Mutating a minibinder against a Bacillota polysaccharide deacetylase

The target was a polysaccharide deacetylase family protein from Bacillota, possibly a single domain of it.

Target sequence: MEKIKSREAGTEPEQEENINVGAETAESTAEDEPRLVALTFDDGPHAVFTKKLLDGLKERDVKATFFLIGKSIEGKEDVVKQMAEDGHLVGSHTYNHVQLTKLPVKKACEEITMTNDAIYNVTGKIPEYIRPPFGSWDKELECAVNMTAVLWNVDPRDWQVQDTDTVVKHVLNHVENGSIILLHDVYGTSVEAAFQIVDALKEQGYTFVTVDELILD

Starting binder: MREFTEREERRVAEVVARYPQNAELAVARARRWARSGERDRERARRLLRLLLEVATPEQARRYRRMLRELD

Co-folded model of the target and the binder:
């Protein structure tokens, strides 16, 4: 299975893509392998944009993953409840959106516990997944032994560019099987991009899953 | 319990190799299996061995420790 290794080495970003029929066709199973993608959203809930997003994902029969800022849940419990009831994975993005690794352990654990409580109070479930702000995580924190950090690998910087077409183009040019896409559902341009990304990737044969399903169902 | 085939194991290893920053998702699955019973403990061992194929040195030390703890 030499193919297994060719993916890593700098990827000669070239080619291979192509030869392929020869190689790919030898894979009678090329069509049998599902292509998976996880669409993820940081910084919500937002009363307007997250709600619009949830409605549009429901229309498309797609599940996604949301990493919520704990202090933002107050006053938007109905949105978070819909999110859980629609089958999305609800995870933590800390209570105040802070870089946990810059805090004393006690403060880091307060951020984690407060967010988990806020989510539990709405959904009845303690979150098992966290996306640490800025990607900084200490897996040795005692208060988070049951939490799994989730990072990303496709980042169109939607928060910076705030332009739907640019975000969509970046994602479609970089996504591949197993990708975890980072968006922020606190911008209308990102919500619109999410819909276009979903529509385009479904047309290409991708199945949208929650991050826990990327590894196994 | 859902079946975990060799094909699924290879897919997981390929995804983790491509996106090593998310190896924690696979580690979380292995830990859940390790607590569920002997059949799932063997699945956890297989997954950890696959993760070793693509591990950094720091990850490899961790995965080998986890494997020893399963024995």

All structures and outcomes here were computed, and none was measured in an experiment.

The first variant tried E to Q at binder position 8, E to S at 24, L to A at 25 and E to P at 58; predicted binding dropped. The model could no longer place the binder reliably. Of the old residues, only L25 in helix 2 had made a solid contact, against target Y129. Shortening it plausibly cost hydrophobic packing, though the other mutations may have contributed. The starting design remained the baseline.

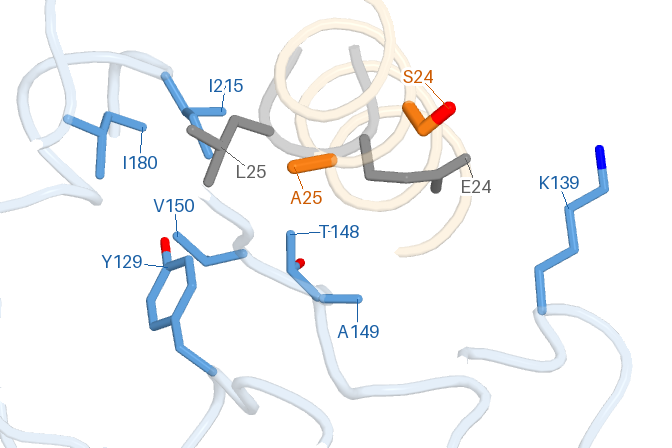
L to A at 25 and E to S at 24 near target Y129, K139 and T148, with old side chains gray, new ones orange and target residues blue. Only one of the repeated predictions is pictured each time, with dashes for its possible hydrogen bonds; the text goes by what most predictions agree on, which may be fewer bonds.

In the predictions, R to H at position 11 appeared to boost binding greatly. The arginine in helix 1 had only grazed target E33, P34 and I215. Histidine packed against target P34 and L36 and hydrogen-bonded to N177 and the backbone of L214 and I215, while binder L25 gained contact with target L214. A compact ring that can both donate and accept hydrogen bonds probably suited this partly hydrophobic spot better than a long, charged chain. This variant became the baseline.

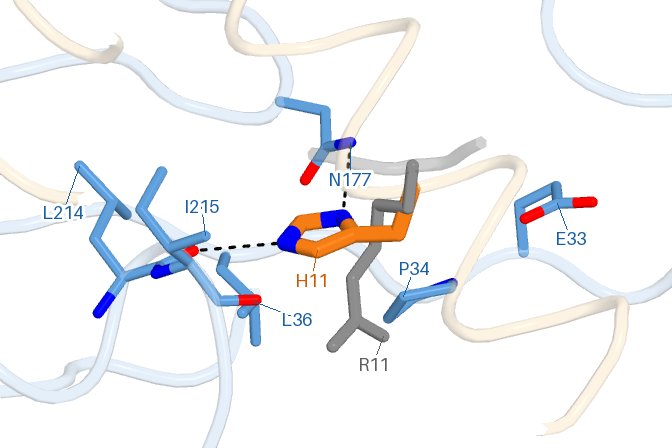
R to H at 11 among target P34, L36, N177, L214 and I215.

The N to Q change at position 22 seemed to hurt predicted binding badly. Binder N22 had hydrogen-bonded to the backbone of target G178, and with glutamine no dependable binding mode emerged. Both carry an amide, so the extra methylene may have been hard to accommodate among these particular neighbours. The mutation was dropped.

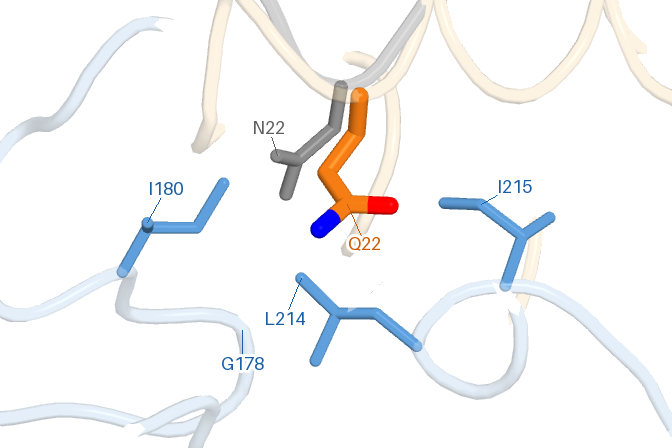
N to Q at 22, overlaid on the baseline pose, near target G178, I180 and L214.

V to T at position 54 left the binder about as potent as the baseline, according to the model. Neither side chain made lasting contact with the target from helix 3, which fits a neutral result for a swap of similar shapes. The baseline kept valine.

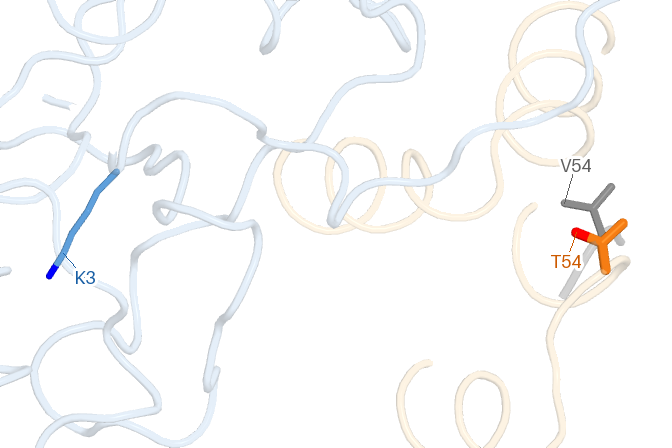
V to T at 54, with target K3 drawn.

The computed outcome of R to Q at position 29 was a complex of about the same stability. Arginine had hydrogen-bonded to the backbone of target D212 and L216, which the shorter glutamine hardly reached. Binder Y19 also lost its hydrogen bond to target E176. These bonds apparently added little on balance, and the baseline stayed as it was.

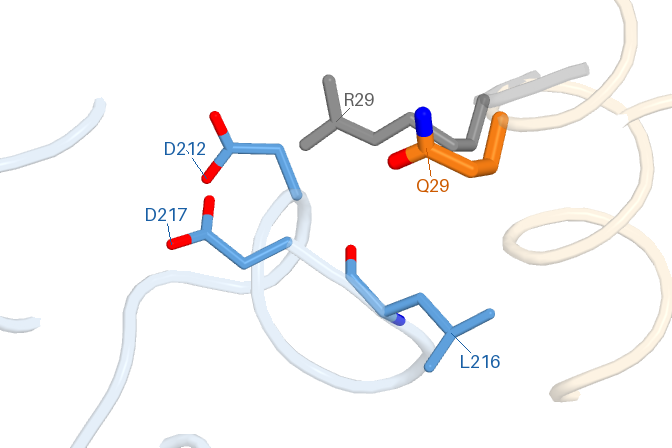
R to Q at 29 beside target D212, L216 and D217.

Next came H to R at position 11, Y to F at 19, N to Q at 22 and T to D at 56; modelled binding deteriorated sharply. Binder R11 merely rested against target E33, giving up the histidine's network. Binder F19 still packed but lacked the hydroxyl for bonding to target E176 and S179, and binder R18 lost its bond to the target N177 backbone. Binder Q22 added packing against target I180 and L214, while position 56 stayed off the interface. Given the earlier single mutation at 11, losing histidine was the likeliest cause. The variant was set aside.

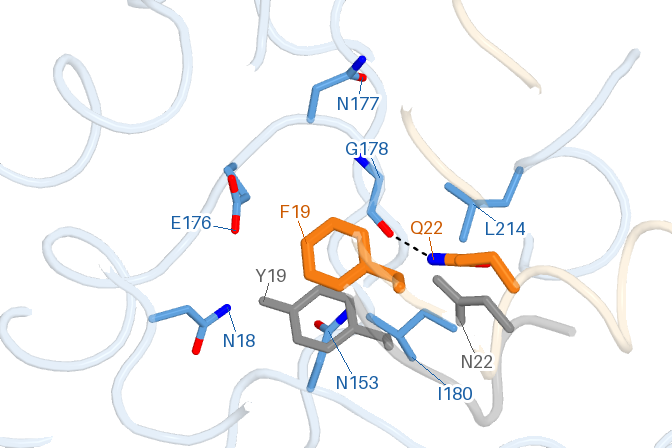
Y to F at 19 and N to Q at 22 facing target N153, E176, G178 and I180.

Another variant tried R to Y at position 7, P to L at 20, R to E at 32 and R to I at 43; binding fell steeply, per the model. No convincing complex formed, and the baseline stood. Binder R7 had bonded to the backbone of target D32 and lain against target P34, and binder R32 had formed a salt bridge with target E128. Glutamate at 32 would face a like charge, a plausible but unisolated cause. Binder positions 20 and 43 had offered little or no contact.

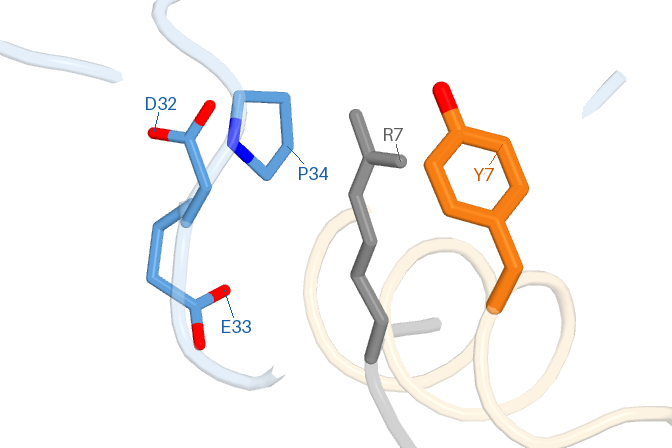
R to Y at 7, overlaid on the baseline pose, near target D32, E33 and P34.

In the calculations, V to F at position 54 appeared to be neutral. Even the larger ring found no stable target contact. The salt bridge from binder R32 to target E128 disappeared, suggesting that simply losing this pair was tolerable. The mutation was not kept.

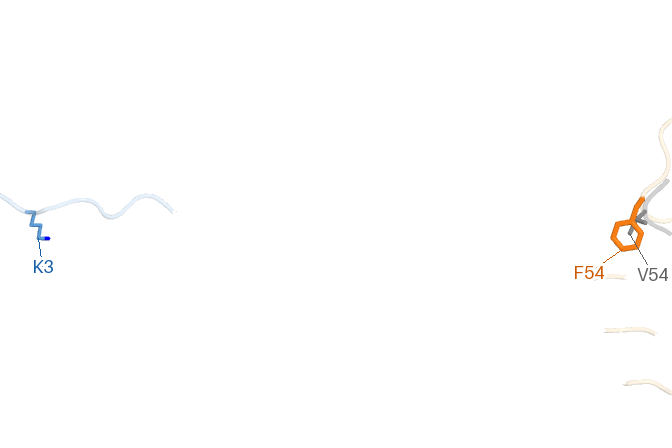
V to F at 54, shown with target K3.

The combination of Q to Y at position 21, A to M at 28, R to L at 43 and A to L at 55 seemed to hurt predicted binding severely. The binder's placement became uncertain. Its Q21 had hydrogen-bonded to the backbone of target W152, and its A28 had sat against target T148; the other two were peripheral. Bulkier residues may have crowded this face of helix 2, but none could be blamed individually. All four were discarded.

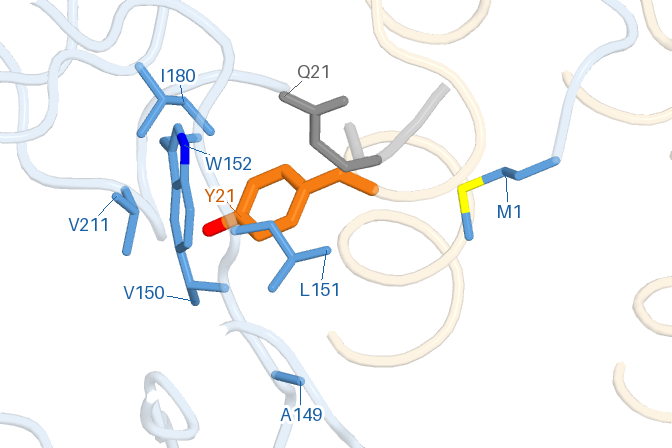
Q to Y at 21, overlaid on the baseline pose, near target V150, L151 and W152.

H to K at position 11, A to S at 17, Y to F at 19 and N to H at 22 were predicted to render the binder far less potent. Lysine formed a salt bridge with target E33 in place of the histidine's packing and hydrogen bonds. Binder F19 lacked the tyrosine's hydrogen bonds, and binder V15 and R18 lost their respective contacts with target G178 and the N177 backbone. Position 17 stayed clear. New packing by binder H22, against target N153 and I180, and by binder Q21, against target L151, evidently did not compensate. A flexible cation again looked like a poor substitute for H11, and the baseline was retained.

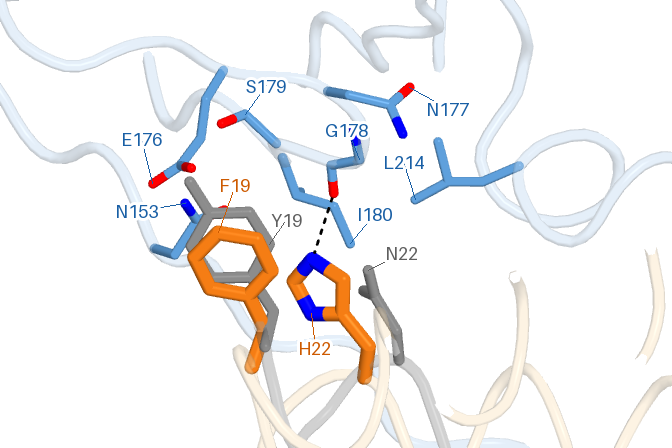
Y to F at 19 and N to H at 22 near target N153, E176, G178 and I180.

The modelled outcome of V to A at position 15 was a strongly destabilized complex. Valine had nestled against target N177 and G178, whereas alanine only brushed target I215. Binder Q21 also lost its bond to the target W152 backbone. Glycine leaves a loop's backbone open to close packing, and valine's branched side chain probably filled space there that a methyl group could not. Valine stayed.

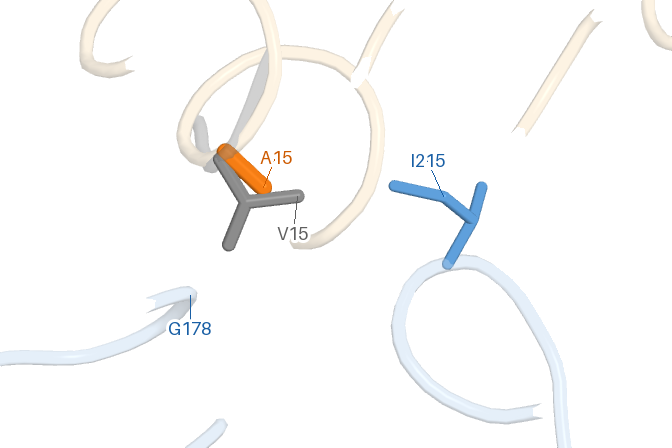
V to A at 15 near target G178 and I215, with the old binder overlaid on the new pose.

For R to E at position 7, E to I at 14, V to Y at 15 and A to G at 55, predicted binding deteriorated greatly. Tyrosine reached target N177, G178, L214 and I215, but the binder shifted. Its H11 lost target L36 and the L214 backbone bond, and its Y19 came off target G178, although its R29 gained a salt bridge with target D217. Binder E7 scarcely met target D32, and positions 14 and 55 made no lasting contact. An oversized residue at 15 may have displaced its neighbours, though the charge reversal beside an acidic loop could also have mattered. Nothing was carried forward.

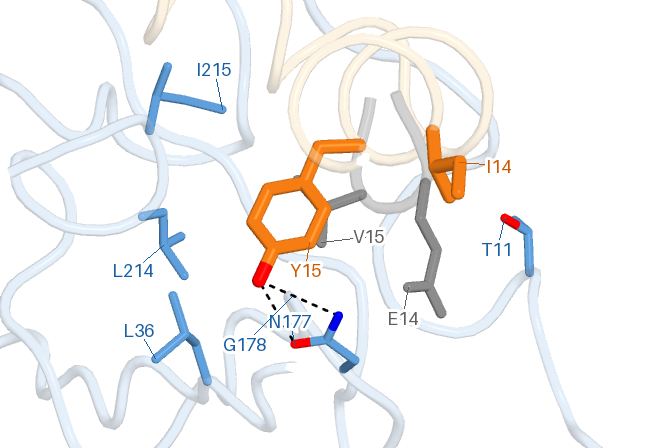
V to Y at 15 and E to I at 14 near target L36, N177, G178, L214 and I215.

With R to M tried at position 10, binding dropped sharply, per the model. Arginine had only skimmed target E33, and methionine made no persistent contact, so the contacts did not explain a loss this large. Longer-range attraction to the acidic target loop was one possibility. The baseline kept arginine.

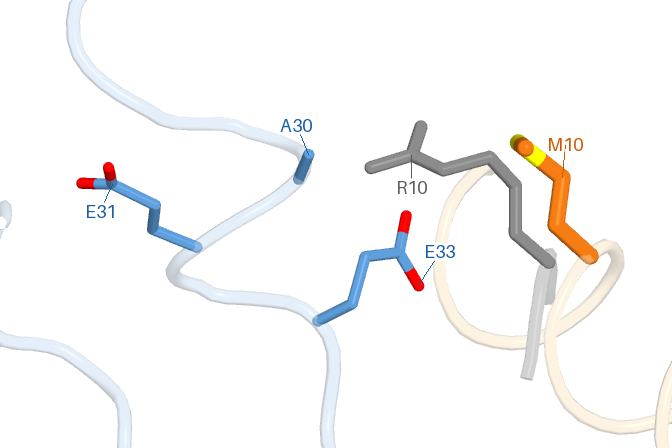
R to M at 10 near target A30, E31 and E33.

As modelled, R to K at position 18, Y to H at 19, N to Q at 22 and R to K at 29 appeared to compromise binding. Binder K18 hardly reached target E176, losing the arginine's salt bridge there and its bond to the target N177 backbone. Binder H19 traded the tyrosine's hydrogen bonds for ones to target N153 and the N177 backbone. Binder Q22 and K29 preserved their backbone bonds, which pointed tentatively to positions 18 and 19. The baseline did not change.

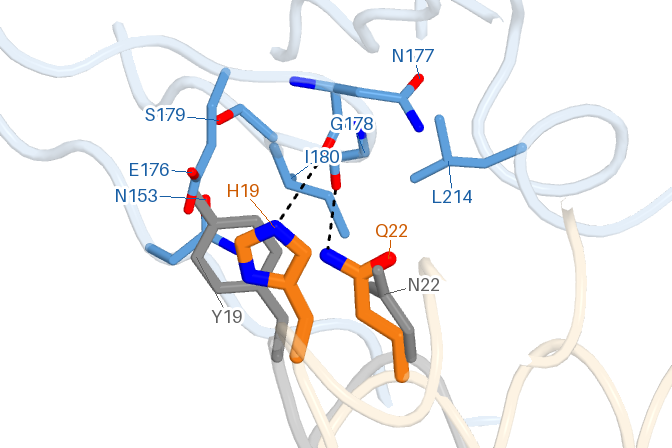
Y to H at 19 and N to Q at 22 beside target N153, E176, N177, G178 and I180.

The Y to E change at position 19 seemed to hurt predicted binding. Glutamate retained contact with target N153 but lost the packing against G178 and S179 and the hydrogen bonds to E176 and S179. It probably covered this loop less well than a ring, and it brought negative charge near target E176. Gains elsewhere, including a salt bridge from binder E24 to target K139, did not make up the difference, and the variant was dropped.

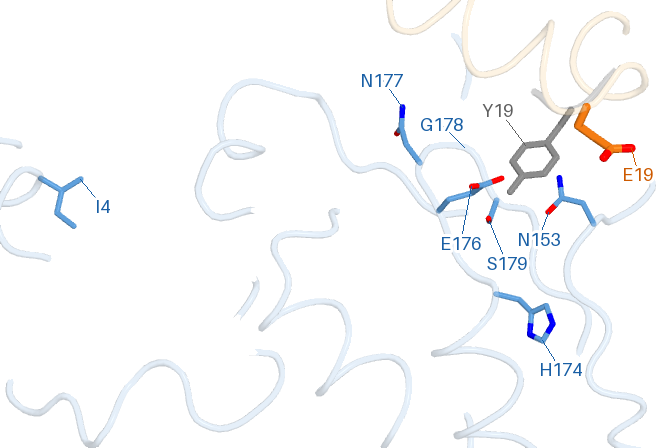
Y to E at 19 near target N153, E176, G178 and S179.

E to Q at position 8, E to V at 9, Y to F at 19 and N to Q at 22 left the binder's expected potency about equal to the baseline's. In a shifted pose, binder F19 packed without hydrogen bonds, while binder Q22 added a bond to target N153 and packing against I180 and L214. Binder position 8 let go of target L216, and position 9 stayed clear. Binder Q21 moved its backbone bond from target W152 to L151, and binder R18 and L25 also lost contacts. Gains and losses may have cancelled, and the variant was not adopted.

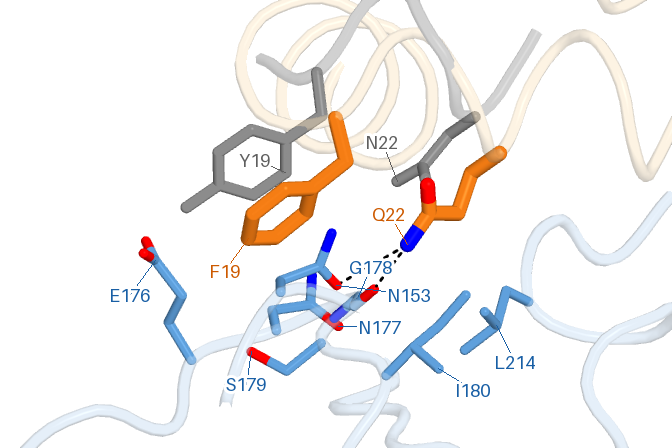
Y to F at 19 and N to Q at 22 near target N153, G178, I180 and L214, with the old binder overlaid on the new pose.

The predicted outcome of A to P at position 55 was an essentially unchanged complex. Neither residue engaged the target, and this binder loop apparently tolerated proline's restricted backbone. The baseline kept alanine.

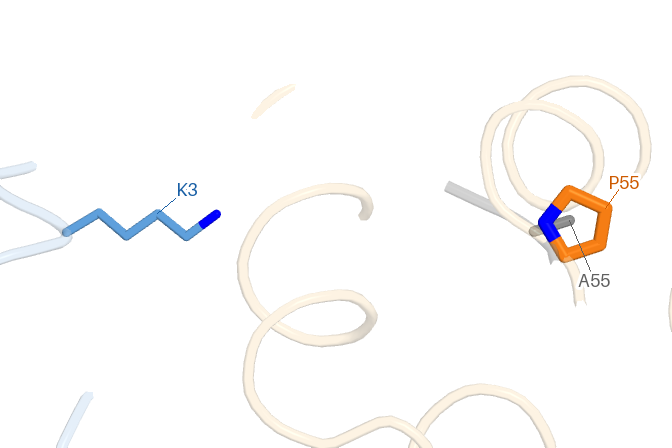
A to P at 55, with target K3 drawn.

For A to R at position 13, Y to F at 19, N to Q at 22 and R to K at 29, computed binding improved. Binder F19 lay against target N153, E176 and G178 without the tyrosine's hydrogen bonds. Binder Q22 kept the bond to the target G178 backbone, added one to N153 and packed against I180. Binder K29 bonded to the backbone of target D212, L216 and now D217, and also leaned on L216. Binder V15 and L47 gained packing with target I215 and L216, respectively, while binder R13 made no lasting contact and R18 lost its backbone bond. No single mutation could take the credit. Q22 had scored poorly alone but gave a defined pose whenever Y19 was also replaced, hinting that the two positions were coupled. All four mutations were kept.

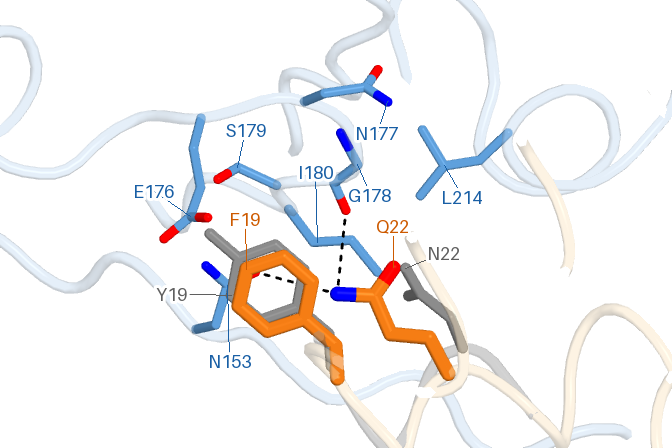
Y to F at 19 and N to Q at 22 against target N153, E176, G178 and I180.

That variant, carrying H11, R13, F19, Q22 and K29, was the best overall, with a confidently modelled interface and far better predicted binding than the start.

Final binder: MREFTEREERHVREVVARFPQQAELAVAKARRWARSGERDRERARRLLRLLLEVATPEQARRYRRMLRELD

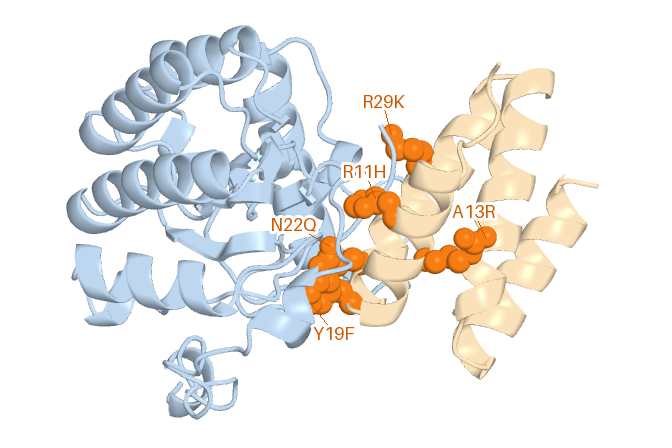
The whole final complex, with the target pale blue, the binder pale orange and side chains that differ from the start as orange spheres.

The predictions favored a binder that fitted closely against the target's E176 to S179 loop and its hydrophobic L214 to L216 stretch. The clearest preferences were histidine at binder position 11, combining packing with hydrogen bonds, and a medium-sized hydrophobic residue, valine, at 15. Position 19 did best with tyrosine alongside N22 or phenylalanine alongside Q22. Lysine at 29 suited the target backbone around L216, though arginine and glutamine were tolerated. In the final model, binder F4, V12, L25, A26, W33 and L47 covered the hydrophobic stretch, while binder R10, R18 and R32 paired with target E33, E176 and E128, respectively.

Single mutations argued against methionine at binder position 10, arginine at 11, alanine at 15, glutamate at 19 and glutamine at 22 on its own. Less certainly, combined mutations argued against lysine at 11 or 18, bulky residues at 15, 21 or 28, a shortened side chain at 25, and acidic residues at 7 or 32. Positions 54 and 55 lay off the interface, and the single mutations there made little difference to predicted binding.